Student: How does a binder grip a surface that mixes exposed acids, a basic side chain, prolines and bare backbone? That is the problem at this site on a DUF1330 domain-containing protein, and the binder is a nanobody.

The target sequence: MTAYALAHVRSVELCADIVEYLERIQGTMDPFGGRFAFHGGEKEVVEGAWTGDLILIEFPTLDAVHSWWTSPEYRAIKNLRTDHMAADIVVFDTLPADYNVGATAAKLAKLL

The starting nanobody: EVQLVESGGGLVQAGGSLRLSCVASGISISNDIMAWYRQPPGNERDWVATITESGTYYADSVKGRFTVSRDNAKNTLYLQMNSLEPEDTATYYCWDHKNRIWGQGTLVTVSS

A model of the two together, with the target as the first chain:
Amino acid sequence: MTAYALAHVRSVELCADIVEYLERIQGTMDPFGGRFAFHGGEKEVVEGAWTGDLILIEFPTLDAVHSWWTSPEYRAIKNLRTDHMAADIVVFDTLPADYNVGATAAKLAKLL
Amino acid sequence: EVQLVESGGGLVQAGGSLRLSCVASGISISNDIMAWYRQPPGNERDWVATITESGTYYADSVKGRFTVSRDNAKNTLYLQMNSLEPEDTATYYCWDHKNRIWGQGTLVTVSS
Repeated sequence: MTAYALAHVRSVELCADIVEYLERIQGTMDPFGGRFAFHGGEKEVVEGAWTGDLILIEFPTLDAVHSWWTSPEYRAIKNLRTDHMAADIVVFDTLPADYNVGATAAKLAKLL
Repeated sequence: EVQLVESGGGLVQAGGSLRLSCVASGISISNDIMAWYRQPPGNERDWVATITESGTYYADSVKGRFTVSRDNAKNTLYLQMNSLEPEDTATYYCWDHKNRIWGQGTLVTVSS
């Protein structure tokens, strides 16, 4: 299934290393089919409070995300980001085409 | 209409060789990032190999045994698979990064 890497960026110190990371990251993702779906664009808070920024990267499969994350190509640039950015990052797969939220509701109703 | 059609799968004994083809139509693949993935029975689709303008990339499990290549005149991506092992049993898919499309898959079965 199509998969994602999602980062919640709490803070970043803009510097030459961050610029270099941004210049090189797409090249590290290309062998694994990665592309940005959201990268620091405008967000509207519609409920609650939100601070920081979001990055969303789409991959063809969950294995492609893992292959990228552990690749020598990405690891060569990872510290350019981690030295200057505080972020929480998760990876996840998408739901199958036949997913039914009503089934989830029925499951949760049994726990009431 | 853009299509990718794999062929060349079949039954082969361990230690054998097989060459897969992926014929593209509706696009030229000569400058595209193209990849092979495989889905073992009951498992997720795993990255196998990628070809770019600048080079080739391989999963650790297939390095030295598999070679990805293409023939621009035939608009065809290839996967040469040597020294096949039972763990290579899977449906093999080609992937075009630019158009984010899959082929239909071709089954490879490696018997011990």

Tutor: Charged and polar groups need partners to replace the water they lose on burial, while proline rings offer small nonpolar surfaces to lean on. The starting design uses both its CDR loops and its framework, around target P31, G33, P60 and T61. Numbering is sequential along each chain, not an antibody scheme. All structures and binding effects here are computed, and none is measured.

Student: The starting design is the current lead, then. Its Y57, in CDR2, rests against target P31 and E73. What does Y to F at position 57 do?

Tutor: That candidate is expected to be a much weaker binder, and it has no reliable pose. Only the hydroxyl is gone, which suggests it matters on this ring, though the original contacts don't show why.

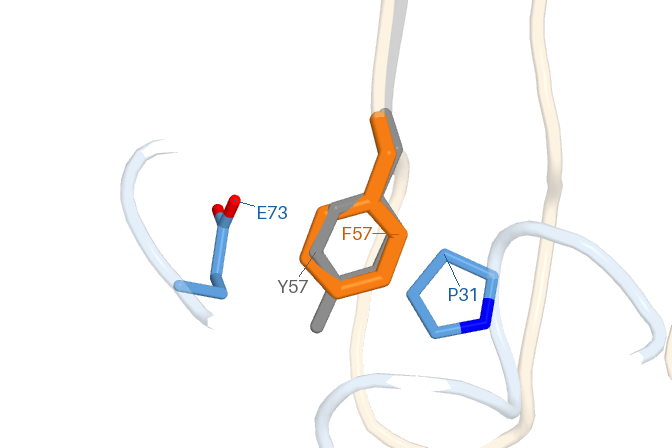
Y to F at position 57 beside target P31 and E73, with the old side chain gray, the new one orange and target residues blue. Dashes in these pictures mark polar contacts in a single prediction; the text follows the consensus of the predictions, so the two can differ.

Student: What about Y to H at position 57, putting a polar ring where tyrosine meets P31 and E73?

Tutor: A much weaker binder is expected again. Histidine still touches P31 and forms a hydrogen bond with E73, so a plausible new bond is no guarantee of improvement. The smaller ring may cover this patch less well.

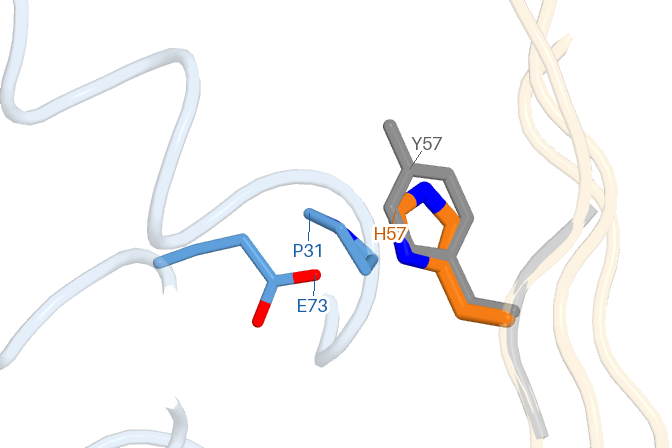
Y to H at position 57, with target P31 and E73.

Student: In CDR3, R100 forms a salt bridge with target E58, hydrogen-bonds to the G33 backbone and lies against R35, despite their shared charge. How does R to I at position 100 fare?

Tutor: It is expected to be a far weaker binder, with no dependable placement on the target. Isoleucine relieves the charge repulsion, but its side chain can make neither polar interaction, which probably costs more.

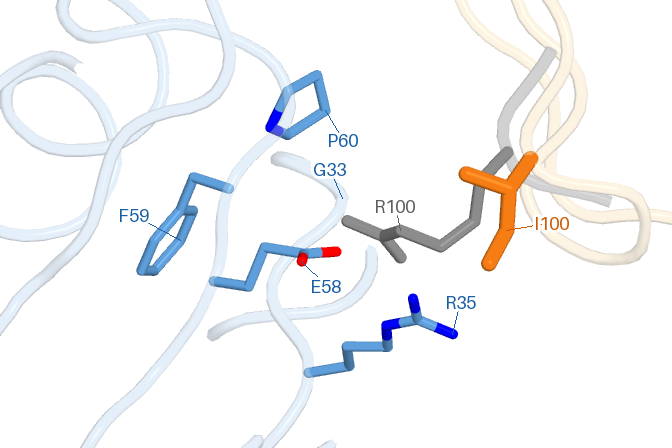
R to I at position 100, overlaid on the earlier pose, with target G33, R35, E58 and P60.

Student: And R to T at position 100, offering a hydroxyl where arginine meets G33, R35 and E58?

Tutor: This too is expected to be a much weaker binder. Its pose is uncertain. Threonine is uncharged and presumably too short to span the distance that arginine does.

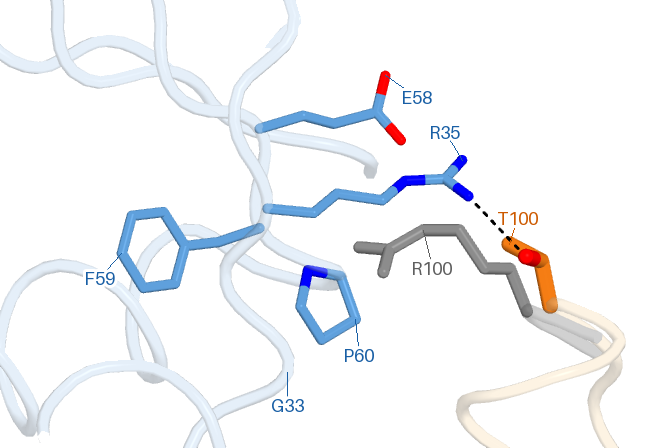
R to T at position 100, near target G33, R35, E58 and P60.

Student: Back at the tyrosine touching P31 and E73, what happens with Y to V at position 57?

Tutor: The candidate is expected to be a weaker binder, though the loss is smaller than with F or H. Valine keeps P31 but loses E73, probably for lack of reach. The contacts don't explain why it does better than those rings.

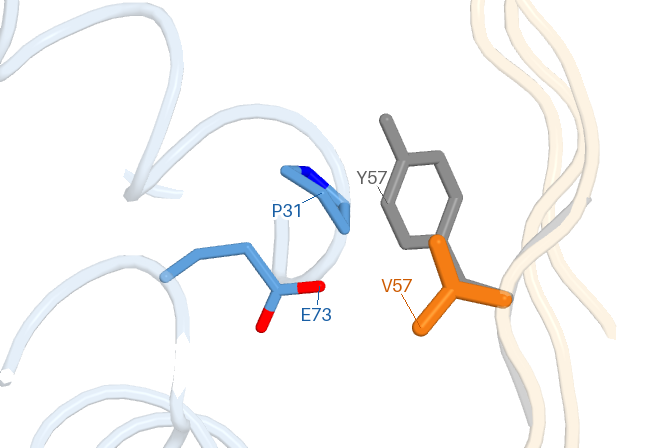
Y to V at position 57, alongside target P31 and E73.

Student: The binder's T50, in CDR2, sits against target P31 and hydrogen-bonds to its backbone. What about T to Y at position 50?

Tutor: Expect a far weaker binder. No convincing pose emerges. Threonine is already close to the target's main chain, so a large ring probably has too little room.

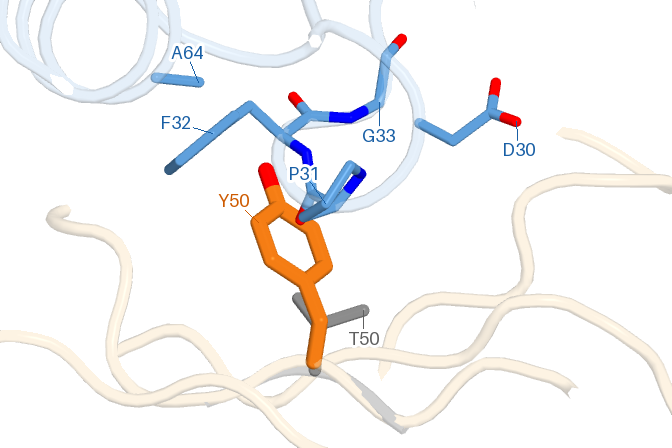
T to Y at position 50, placed on the earlier pose, with target D30, P31, F32 and G33.

Student: R to K at position 100 keeps the positive charge at the residue contacting G33, R35 and E58. How does it compare?

Tutor: It is expected to be a much weaker binder, and its position on the target is unresolved. Charge alone seems insufficient. Arginine's flat guanidinium group can donate hydrogen bonds across a broad edge and stack with another arginine, which lysine's compact tip cannot reproduce.

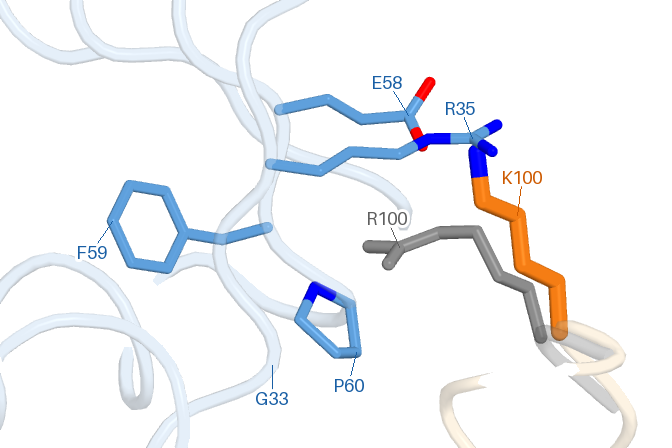
R to K at position 100, superimposed on the earlier pose, with target G33, R35 and E58.

Student: What does T to S at position 50 do, where threonine touches P31 and bonds to its backbone?

Tutor: This candidate is expected to be a stronger binder and becomes the current lead. Serine keeps both interactions with P31, and the binder's T52 now touches that proline too. Removing the methyl group may let CDR2 settle closer while preserving the hydroxyl.

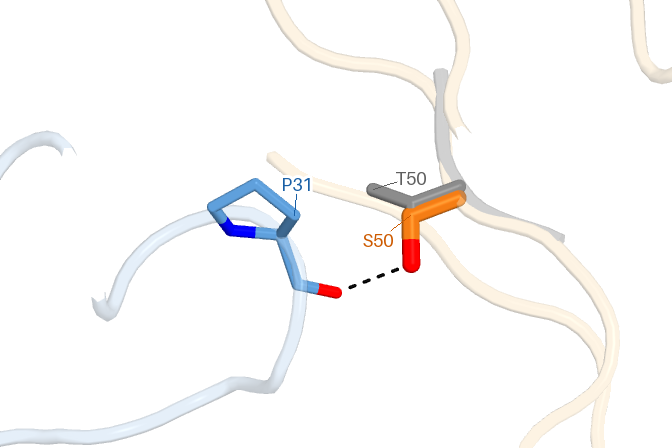
T to S at position 50, next to target P31.

Student: With S50 in place, H97 in CDR3 lies against target G33 and hydrogen-bonds to the backbone of G33 and G34. What comes of H to N at position 97?

Tutor: A stronger binder is expected, so the current lead now carries both S50 and N97. Asparagine stays against G33, but those hydrogen bonds disappear. The contacts don't account for the gain, although a compact, neutral amide might fit this loop more easily.

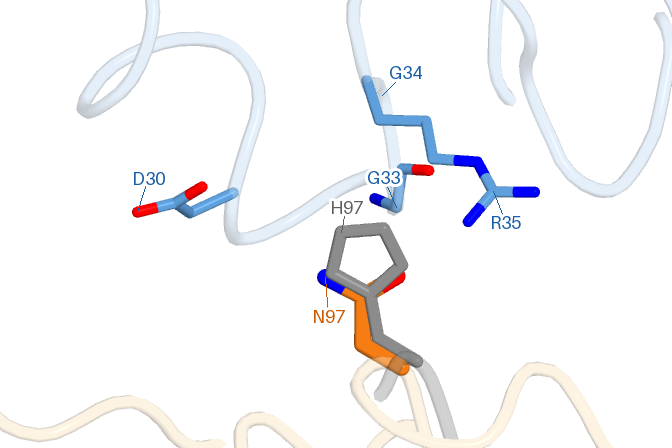
H to N at position 97, with target D30, G33, G34 and R35.

Student: R100 still engages G33 and E58 beside the target's positive R35. What if the charge is reversed, with R to D at position 100?

Tutor: The result is expected to be a far weaker binder than the current lead, with no trustworthy pose. Aspartate could in principle attract R35, but it also puts an acid where E58 had a positive partner, a likely source of repulsion.

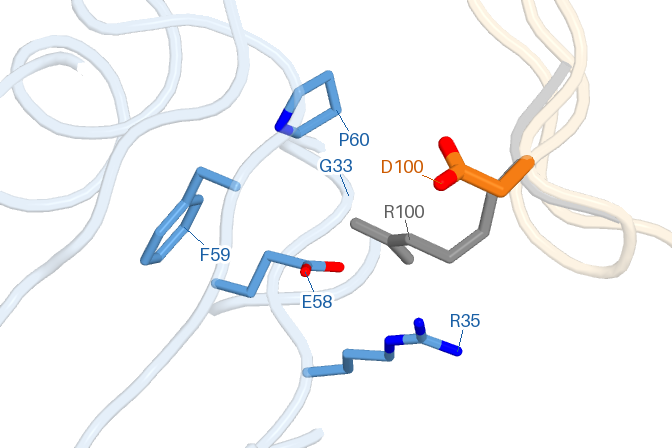
R to D at position 100, set on the earlier pose, with target G33, R35 and E58.

Student: And R to E at position 100, a longer acid replacing the arginine that meets G33, R35 and E58?

Tutor: It is likewise expected to be a much weaker binder, and cannot be placed with confidence. Extra length does not solve the apparent problem: a charged carboxylate can neither complement E58 nor donate a hydrogen bond to G33.

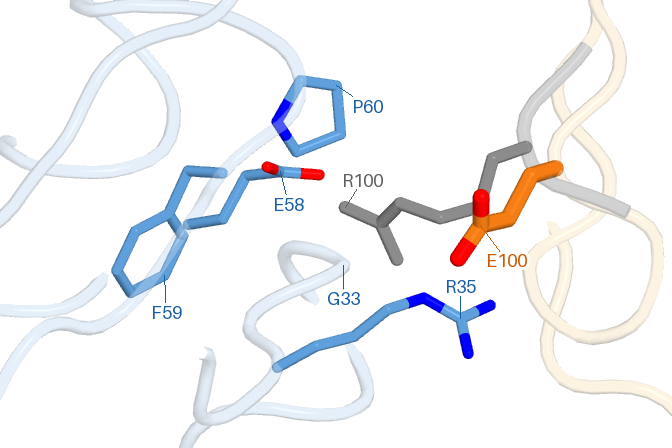
R to E at position 100, close to target G33, R35 and E58.

Student: Now that the current lead has S50 and N97, what does R to I at position 100 do to the residue contacting G33, R35 and E58?

Tutor: In this background, too, a much weaker binder is expected. The nanobody is modelled in a different pose, with I100 against target E23 and R24. That shift suggests arginine helps fix the original orientation.

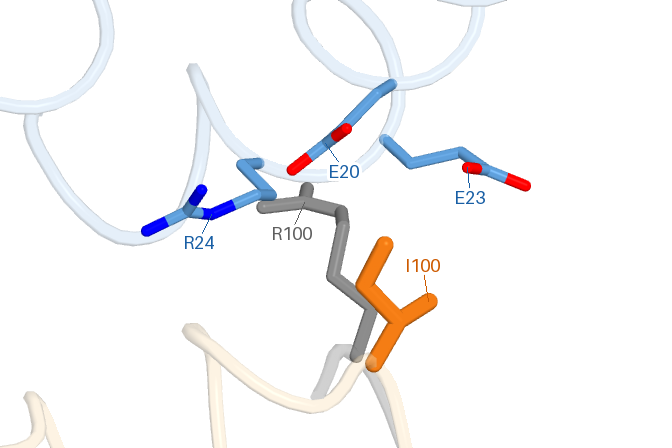
R to I at position 100, with the earlier binder overlaid on this candidate's pose, near target E20, E23 and R24.

Student: S50 touches P31 and hydrogen-bonds to its backbone. How about S to L at position 50?

Tutor: That is expected to be a far weaker binder, lacking a credible pose. Leucine might seem a natural partner for proline, but it removes the hydroxyl and adds bulk where space appears tight.

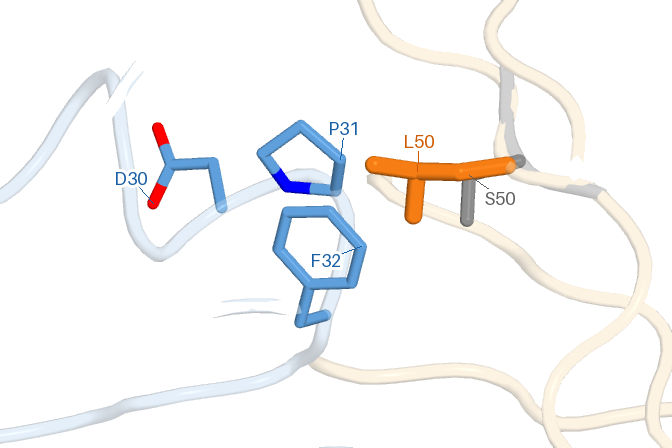
S to L at position 50, laid over the earlier pose, with target D30, P31 and F32.

Student: Y57 still leans on P31 and the acidic E73. What is the effect of Y to R at position 57?

Tutor: The candidate is expected to be a weaker binder than the current lead. Arginine retains P31 and makes a salt bridge with E73. That pairing may not repay the cost of shedding water and restraining a flexible chain, and tyrosine's particular shape seems to fit better.

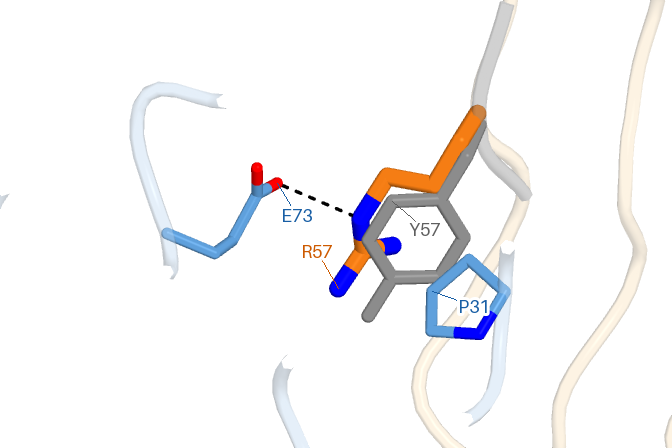
Y to R at position 57, shown with target P31 and E73.

Student: The binder's W95, in CDR3, rests on target P60. What follows from W to I at position 95?

Tutor: A much weaker binder is expected. Isoleucine still touches P60, and the binder's R100 now does too. However, framework R45 loses its backbone hydrogen bond to target T61, and framework W47 loses its bond to the P31 backbone. The broad tryptophan ring probably supports the seating of the wider interface.

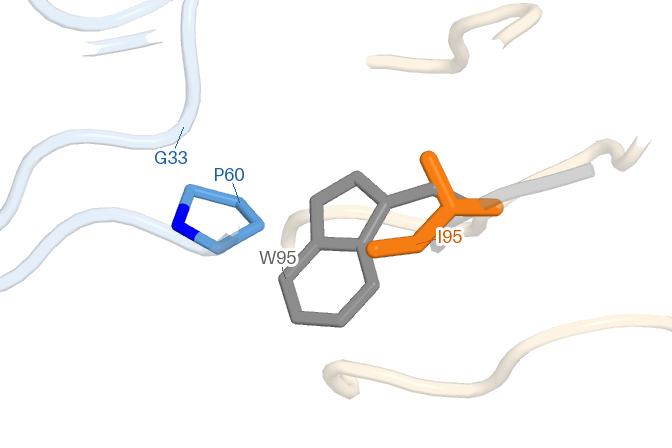
W to I at position 95, with target G33 and P60.

Student: What about S to E at position 50, at the serine that touches and hydrogen-bonds to P31?

Tutor: It is expected to be a much weaker binder, with no well-defined pose. Glutamate is probably too large, and it brings negative charge toward a backbone carbonyl and the nearby target D30.

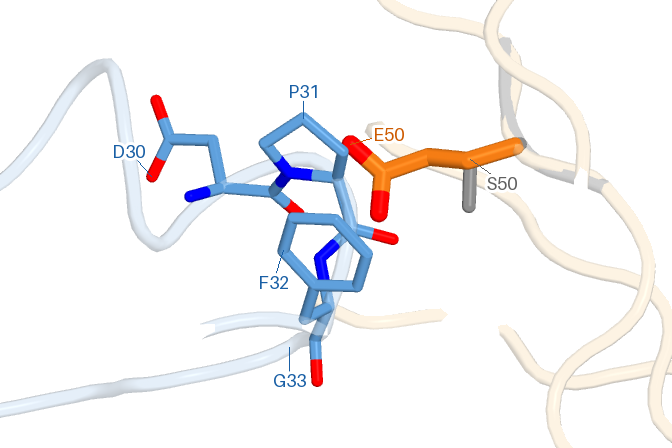
S to E at position 50, overlaid on the earlier pose, with target D30, P31, F32 and G33.

Student: N97 sits against target G33. How does N to D at position 97 turn out?

Tutor: This candidate is expected to be a weaker binder. Aspartate only grazes G33, and the binder's R45 loses its backbone hydrogen bond to T61. Since the two side chains are similar in size, charge is the likely cause, perhaps through repulsion from target D30.

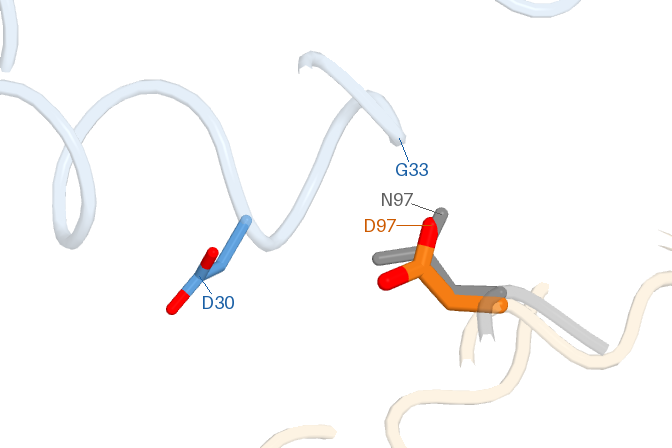
N to D at position 97, beside target D30 and G33.

Student: Which design comes out best overall?

Tutor: The one carrying T to S at position 50 and H to N at position 97. It is expected to be a much stronger binder than the starting design, and its interface is predicted with confidence.

Its sequence: EVQLVESGGGLVQAGGSLRLSCVASGISISNDIMAWYRQPPGNERDWVASITESGTYYADSVKGRFTVSRDNAKNTLYLQMNSLEPEDTATYYCWDNKNRIWGQGTLVTVSS

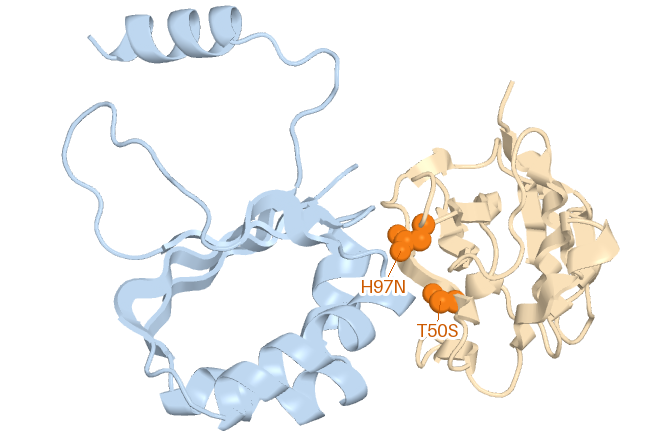
The whole final complex, with the target pale blue, the binder pale orange and the side chains that differ from the start as orange spheres.

Student: So what does this target want from a binder?

Tutor: The predictions favor arginine at binder position 100, linking target E58 and the G33 backbone, and tryptophan at 95, covering P60. Around target P31, they favor a small hydroxyl-bearing residue at 50, with serine ahead of threonine, and tyrosine at 57, reaching to E73. At 97, against G33, a compact neutral amide does best.

The framework also contributes in the model. The binder's Y37 and W102 lie on P60 and T61, R45 bonds to T61, and W47 engages P31, F32 and D63. None of these is mutated here, so their best side chains remain unknown, as does the cost of binder E44 and D46 sitting near target D93 and D63.

The predictions argue against bulk at 50, acids at 50, 97 or 100, and shrinking W95. They also disfavor every replacement tried for R100 and Y57, even the conservative K and F. At this site, a close fit appears to count for more than an added hydrogen bond or salt bridge.